# Substitutions in an antibody Fv modelled against a Salinigranum TrmB family transcriptional regulator

Target sequence: MTQLAAPTTQSTTVDPLPSAIDSASAKLVYLYLDTVGPTTITELSAALDMRMLGLYSVLDTLASDGLVDSEGETYFLA

Starting Fv: VH: EVQLVESGGGLVQPGGSLRLSCAASGFTFSNHPMSWVRQAPGKGLEWVSVIGINGPTKYADSVKGRFTISRHNSKNTLYLQMNSLRAEDTAVYYCARGKTRMSVWGQGTTVTVSS VL: DIVMTQSPSFLSASVGDRVTITCRASQGIRFRLAWYQQKPGKAPKLLIYAAYLLASGVPSRFSGSGSGTEFTLTISSLQPEDFATYYCQQLRVNSPFTFGQGTKLEIK

Folding the sequences together gives this model.
Amino acid sequence: MTQLAAPTTQSTTVDPLPSAIDSASAKLVYLYLDTVGPTTITELSAALDMRMLGLYSVLDTLASDGLVDSEGETYFLA
Amino acid sequence: EVQLVESGGGLVQPGGSLRLSCAASGFTFSNHPMSWVRQAPGKGLEWVSVIGINGPTKYADSVKGRFTISRHNSKNTLYLQMNSLRAEDTAVYYCARGKTRMSVWGQGTTVTVSS
Amino acid sequence: DIVMTQSPSFLSASVGDRVTITCRASQGIRFRLAWYQQKPGKAPKLLIYAAYLLASGVPSRFSGSGSGTEFTLTISSLQPEDFATYYCQQLRVNSPFTFGQGTKLEIK
């Protein structure tokens, strides 16, 4: 399962992940938003099977790095 | 009230230099990326440059190597240093708050590059 | 650079009409697109960001759709204050940002 969820850069048109992202959870959230577009916190939690508290922590880190932006509860790439 | 005010525009000869300033108020300046966008007379919008919260910069190919975006967070001021100016740089220059959603804009300052 | 081509460049419509403006990217840009409105002598105003999210204070008659290379701005029922020039902008991370050439919307 996880091999399909962690795409290689060689076979797709996906931009390389920013080097500042250092955790698997953060990479997963970033890639999801890049692929799916703007997503609410509730949708992210359900789609990625992540607990809300952990998800907020990941999103805060991505936001502090300038990689993710938000409006209300909707998150999107900065 | 959230406000951006550009200044420093004027008439300059080709090859000359000019520094634009953008004074910000009504928000925490250091928390936002900032952009410059220009518009030549009677023409469309052209993105010029952006500077991130932590300093990363990006430039349009037409200005790369000649223009330098910078910010001074304690002065709430964005700058654009324009060197080696050309006639095609003639435009109204807007500063804007944001990168991928420019939600607040100044009124613009006019730069005219002419002999 | 990614070239953004808007259609039409010029549009004449009546109050109450449904108006559609399209924007095509020369390369895939996923959802990295914004729409701006500009009236003569004024700075641009953000309408739509992330392809379809409505900016604060923008009337709900404005909507955005699309992804990849084809994007649409729709005004469901044109109002007198909507006569303006509209620009799309692509925001792909690994290239300079670029605007479309603009679409001027005039009253018929």

The site on the regulator comprised an N-terminal loop around Asp15, a helix bearing Tyr30 and Asp34, the following turn at Pro38, and strands bearing Asp69, Glu71 and Phe76, ending in Ala78. Antibody numbering is sequential along each chain. All structures and binding outcomes were computed rather than measured, and may be mistaken.

## The strand face and neighbouring turn

The predicted outcome for heavy-chain N54P with light-chain Y49W, relative to the starting design, was a large loss. Asn54 in CDR-H2 had grazed target Ser64, while framework Tyr49 had rested against target Phe76. The mutant could not be placed reliably; proline's rigidity or tryptophan's bulk may have been responsible.

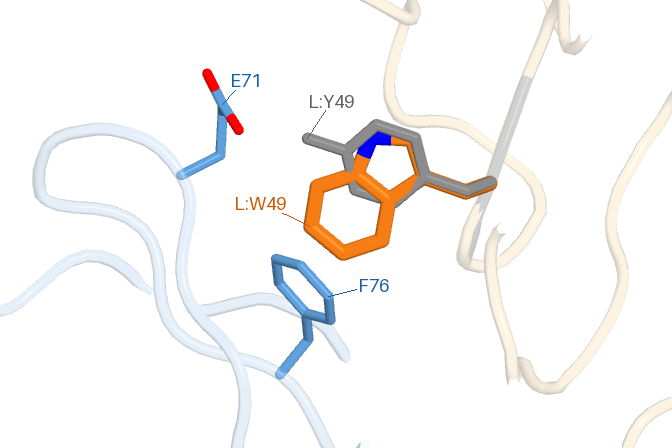
Light-chain Y49W, laid onto the earlier pose near target Glu71 and Phe76, with the old side chain gray, the new one orange and target residues blue. Dashes in these pictures mark polar contacts in a single prediction; only those that persist from model to model count as bonds in the text.

Light-chain F31S had essentially no effect on predicted binding, and the starting design remained the running best. In CDR-L1, Phe31 had covered target Val36, Gly37 and Pro38, which serine only brushed. A new hydrogen bond from light-chain Arg30 to the target's Asp34 backbone may have compensated.

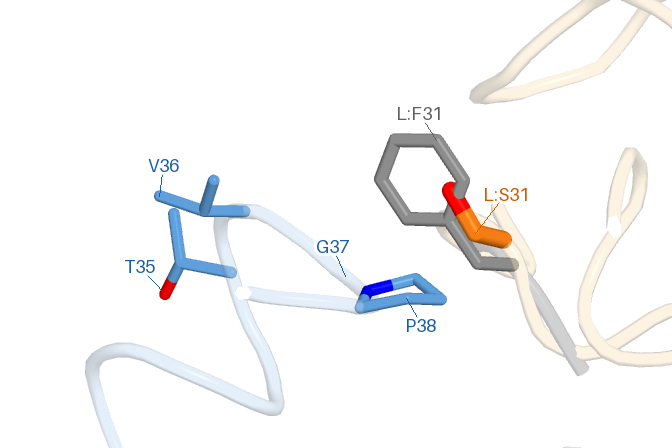
Light-chain F31S beside target Val36, Gly37 and Pro38.

With heavy-chain K99R and light-chain V93D, the mutant likely ranked alongside the running best as a binder and was not retained. Arg99 in CDR-H3 hydrogen-bonded to the backbone of target Ala78, which lysine had only skimmed. Asp93 in CDR-L3 came lightly against target Asp15 and Tyr30, where valine had made no lasting contact.

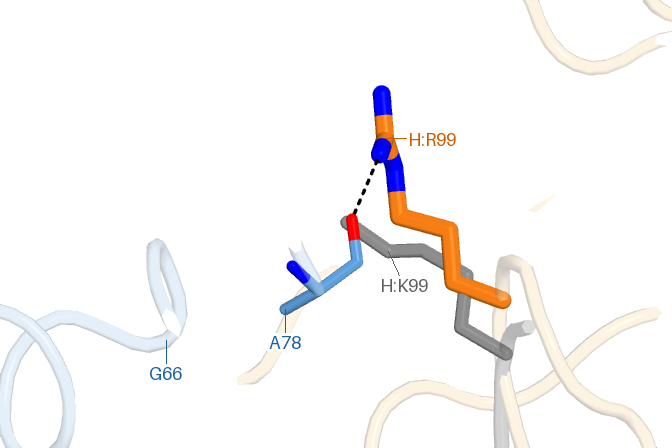
Heavy-chain K99R near target Gly66 and Ala78.

Following heavy-chain T100M and light-chain Y49L and Y52F, the complex was predicted to be far less stable. The original residues had lain against target Ala78, Phe76 and Pro38, respectively, and Tyr52 had also hydrogen-bonded to the Pro38 backbone. No dependable pose emerged, and no single substitution could be blamed.

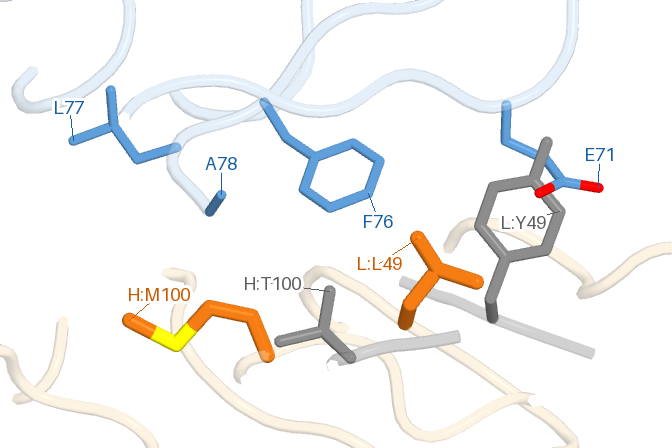
Heavy-chain T100M and light-chain Y49L near target Glu71, Phe76 and Ala78.

## The acidic residues

Set against the running best, light-chain R32K with R92K was predicted to bind far worse. Arg32 had formed a salt bridge with target Asp34 and touched Leu77, while Arg92 had paired with target Asp15. The mutant's placement was uncertain. Because lysine preserves the charge, arginine's reach or its flat, hydrogen-bonding guanidinium group probably mattered at one or both positions.

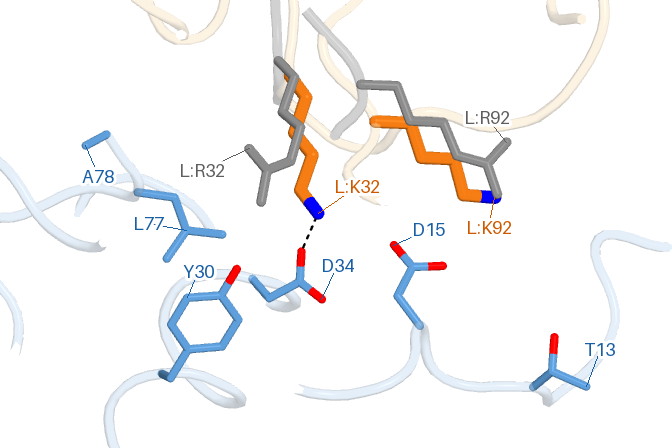
Light-chain R32K and R92K near target Asp15, Tyr30, Asp34 and Leu77.

The computed outcome for heavy-chain T100V and R101I with light-chain R32W was a large loss. Arg101 had formed salt bridges with target Asp69 and Glu71, hydrogen-bonded to the Ser70 backbone and leaned on Phe76. Hydrophobic side chains could replace neither those polar interactions nor the Arg32 bridge to target Asp34, a plausible reason why no reliable pose was found.

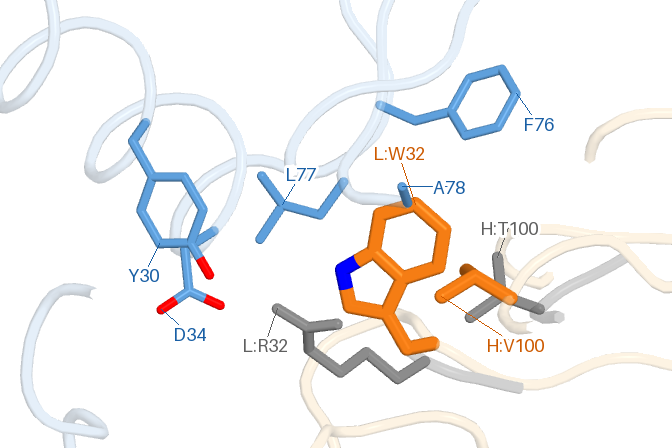
Light-chain R32W and heavy-chain T100V, laid onto the earlier pose near target Tyr30, Asp34 and Ala78.

## The surface around Pro38

Heavy-chain K99L with light-chain L53W was strongly unfavorable for predicted binding. Lys99 had been in slight contact with target Gly66 and Ala78, and Leu53 in CDR-L2 had nestled against target Pro38 and Phe76. Tryptophan may have crowded that spot, but the mutant's pose was unresolved and the lost lysine could also have contributed.

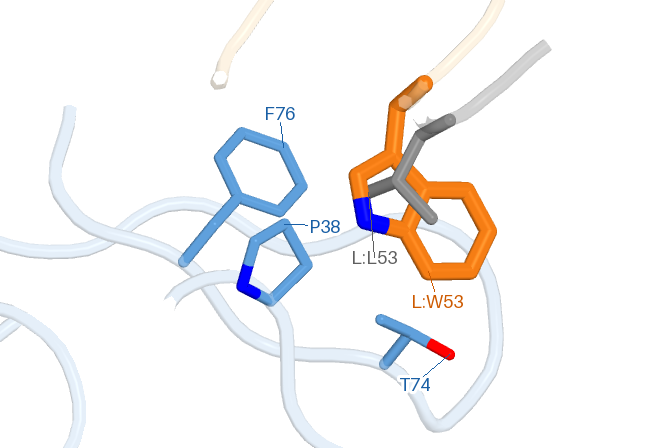
Light-chain L53W near target Pro38, Thr74 and Phe76.

With heavy-chain N54G and light-chain F31Y and F97I, the mutant likely ranked below the running best. Of the original residues, only Phe31 had engaged the target substantially, along Val36 to Pro38. Asn54 had been marginal and Phe97 had made no persistent contact. The mutant lacked a trustworthy pose, leaving the cause open.

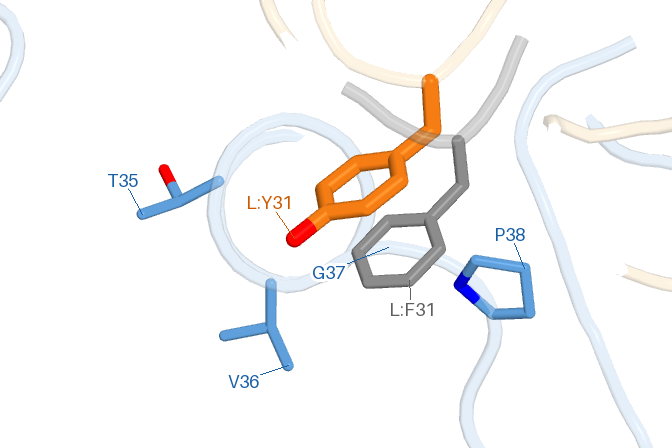
Light-chain F31Y near target Thr35, Val36, Gly37 and Pro38.

Following light-chain F31Y alone, the complex was predicted to be about equally stable, and the running best stood. Tyrosine covered target Val36, Gly37 and Pro38 as phenylalanine had. The preceding loss therefore probably involved heavy-chain N54G, light-chain F97I or the combination.

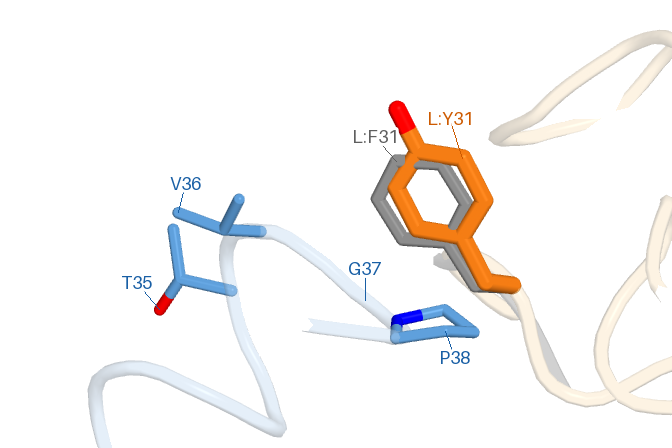
Light-chain F31Y beside target Val36, Gly37 and Pro38.

Compared with the running best, light-chain Y52L was predicted to bind better, and it was carried forward. Leucine gave up tyrosine's hydrogen bond to the target's Pro38 backbone and kept only light contact with that residue. Meanwhile, light-chain Ala50 gained contact with target Phe76, suggesting that the smaller side chain let CDR-L2 settle more favorably.

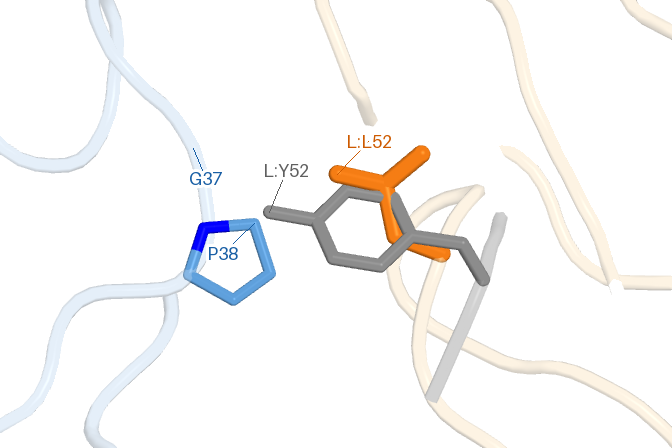
Light-chain Y52L beside target Gly37 and Pro38.

## The N-terminal loop and helix edge

The predicted outcome for light-chain N94L was a loss. In CDR-L3, leucine pressed against target Asp15 and Pro16, which asparagine had merely grazed. The added contact did not explain the decline, although a nonpolar group beside a carboxylate may have carried a desolvation cost.

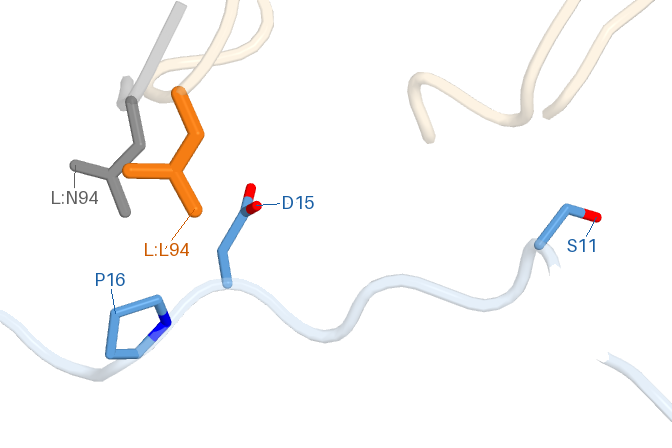
Light-chain N94L near target Ser11, Asp15 and Pro16.

Heavy-chain T100S with light-chain R30T and Y49H was unfavorable for modelled binding. Ser100 loosened the contact with target Ala78. In the running best, Arg30 had formed a salt bridge with target Asp34 and a hydrogen bond to Thr35; threonine instead hydrogen-bonded to Asp34 and stayed against it. His49 kept the contact with target Phe76 and added a hydrogen bond to Glu71. These mixed changes identified no single cause.

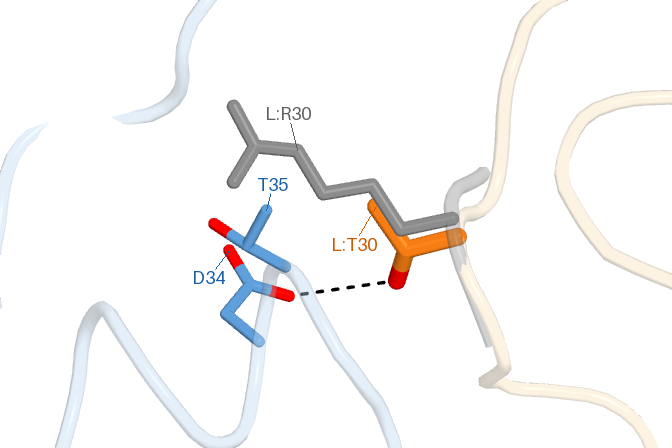
Light-chain R30T beside target Asp34 and Thr35.

With light-chain R30G and L91F, the mutant likely ranked above the running best, which it replaced. Glycine abandoned the interactions with target Asp34 and Thr35 and only skimmed Thr12, whereas Phe91 reached target Ala78, which leucine had not steadily touched. Light-chain Tyr49 gained contact with target Glu71, and Ala50 lost Pro38. Neither substitution could be credited alone, but the Arg30 salt bridge appeared dispensable here.

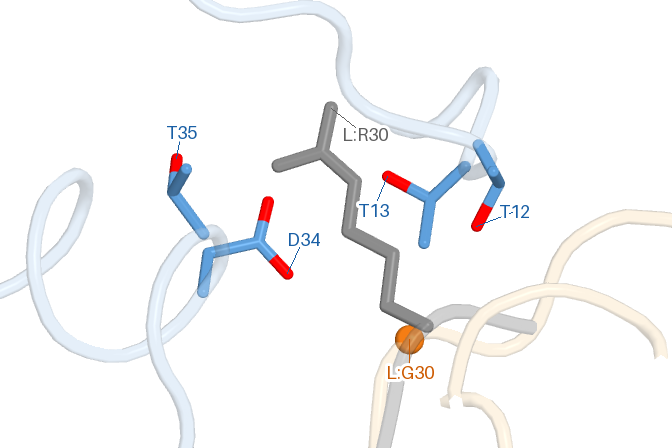
Light-chain R30G near target Thr12, Thr13, Asp34 and Thr35.

## Ala78 and its surroundings

Following heavy-chain T100S alone, the complex was predicted to be about equally stable, and threonine was kept. Both residues sat against target Ala78, so threonine's methyl group seemed to contribute little.

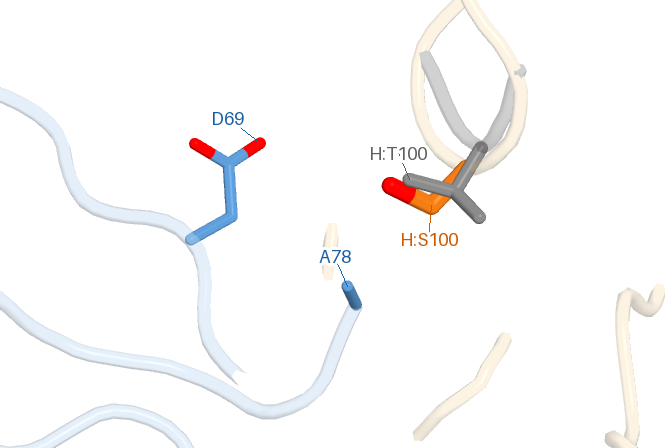
Heavy-chain T100S near target Asp69 and Ala78.

Against the running best, heavy-chain P33Y and P56N with light-chain V93Y were predicted to improve binding, and all were carried forward. Val93 had only brushed target Asp15 and Ala78; the longer tyrosine hydrogen-bonded to the target's Pro16 backbone and lay against Pro18. Tyr33 in CDR-H1 newly grazed target Asp65 and Gly66, while position 56 remained out of steady contact.

The pose shifted, bringing heavy-chain Lys99 against target Ala78 and into a hydrogen bond with the Gly66 backbone. Light-chain Arg32, Leu52 and Leu53 lost their packing with target Leu77, Pro38 and Thr74, respectively. Tyr93 was a plausible contributor, although its effect was not isolated.

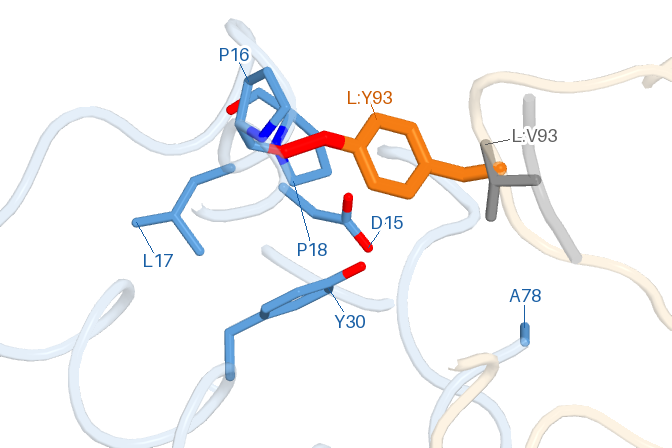
Light-chain V93Y near target Asp15, Pro16, Pro18 and Tyr30.

The computed outcome for heavy-chain N31S, G52N and T100S was a wash, leaving the running best unchanged. Positions 31 and 52 made no lasting target contact before or after substitution, and serine preserved the contact with target Ala78.

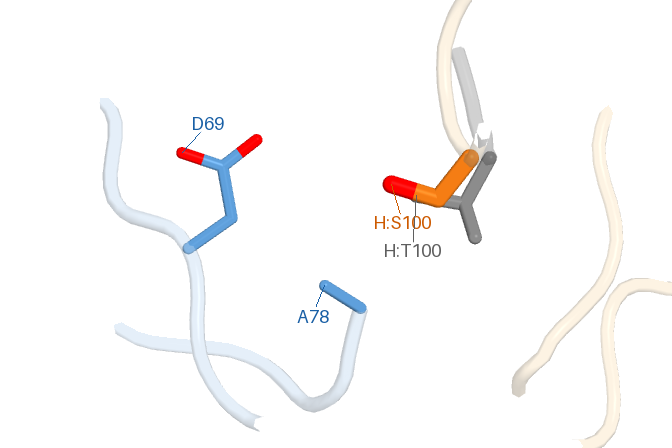
Heavy-chain T100S beside target Asp69 and Ala78.

Heavy-chain T100S by itself had no appreciable effect on predicted binding in this background and was not adopted. Serine again met target Ala78, consistent with either small hydroxyl-bearing residue fitting there.

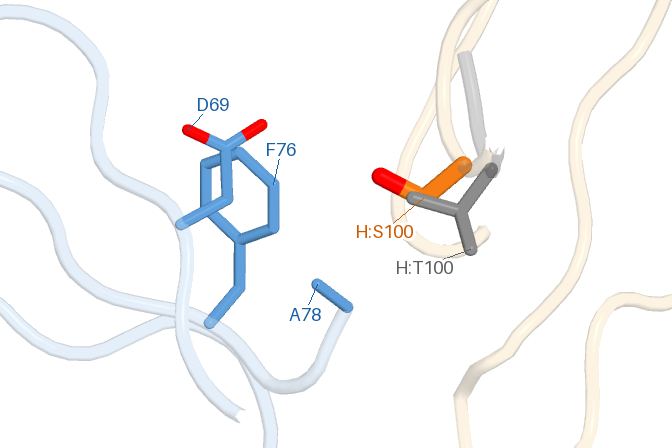
Heavy-chain T100S near target Asp69, Phe76 and Ala78.

With heavy-chain T100A and light-chain R32G and Y49E, the mutant likely ranked far below the running best. It adopted a different pose, in which Ala100 still touched target Ala78 and formed a backbone-to-backbone hydrogen bond with it. Gly32 lost arginine's salt bridge to target Asp34 and hydrogen bond to Tyr30, and only grazed Asp65. Glu49 left target Phe76 to contact and hydrogen-bond with Tyr30, placing its negative charge near Asp34. Lost charge pairing and new repulsion probably both contributed.

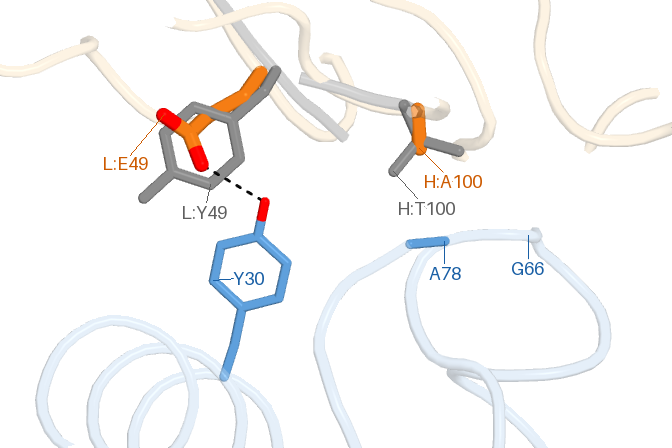
Light-chain Y49E and heavy-chain T100A near target Tyr30, Gly66 and Ala78, with the old binder laid onto the new pose.

## The resulting interface

The best design carried heavy-chain P33Y and P56N and light-chain R30G, Y52L, L91F and V93Y. It was predicted to bind far better than the starting Fv, with a confidently modelled interface.

Final Fv: VH: EVQLVESGGGLVQPGGSLRLSCAASGFTFSNHYMSWVRQAPGKGLEWVSVIGINGNTKYADSVKGRFTISRHNSKNTLYLQMNSLRAEDTAVYYCARGKTRMSVWGQGTTVTVSS VL: DIVMTQSPSFLSASVGDRVTITCRASQGIGFRLAWYQQKPGKAPKLLIYAALLLASGVPSRFSGSGSGTEFTLTISSLQPEDFATYYCQQFRYNSPFTFGQGTKLEIK

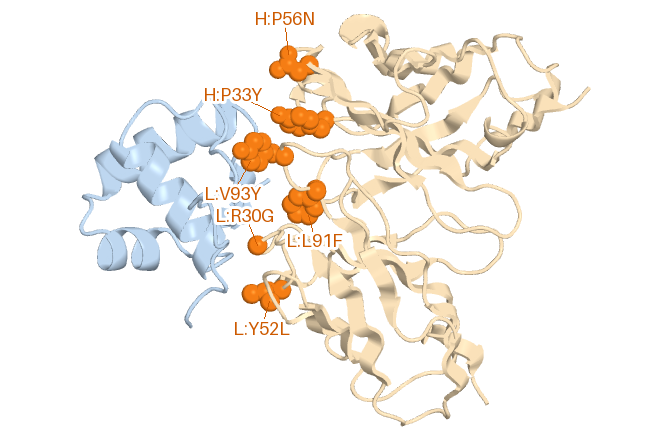
The whole final complex, with the target pale blue, the binder pale orange and side chains differing from the start as orange spheres.

The predictions favored arginines facing the target's carboxylates: heavy-chain Arg101 for Asp69 and Glu71, light-chain Arg32 for Asp34, and light-chain Arg92 for Asp15. They also favored nonpolar cover for target Phe76 and Pro38 from light-chain Tyr49, Ala50 and Leu53, with leucine preferred to tyrosine at position 52. Target Ala78 was accommodated by heavy-chain Lys99, threonine or serine at heavy-chain position 100, and light-chain Phe91, while light-chain Tyr93 reached the Pro16–Pro18 loop. Light-chain position 31 tolerated phenylalanine, tyrosine or serine.

The predictions disfavored leucine at light-chain position 94. They also argued against replacing those arginines, even with lysine at light-chain positions 32 and 92, changing light-chain Tyr49, or enlarging light-chain Leu53, although each of these cautions rested on combined substitutions.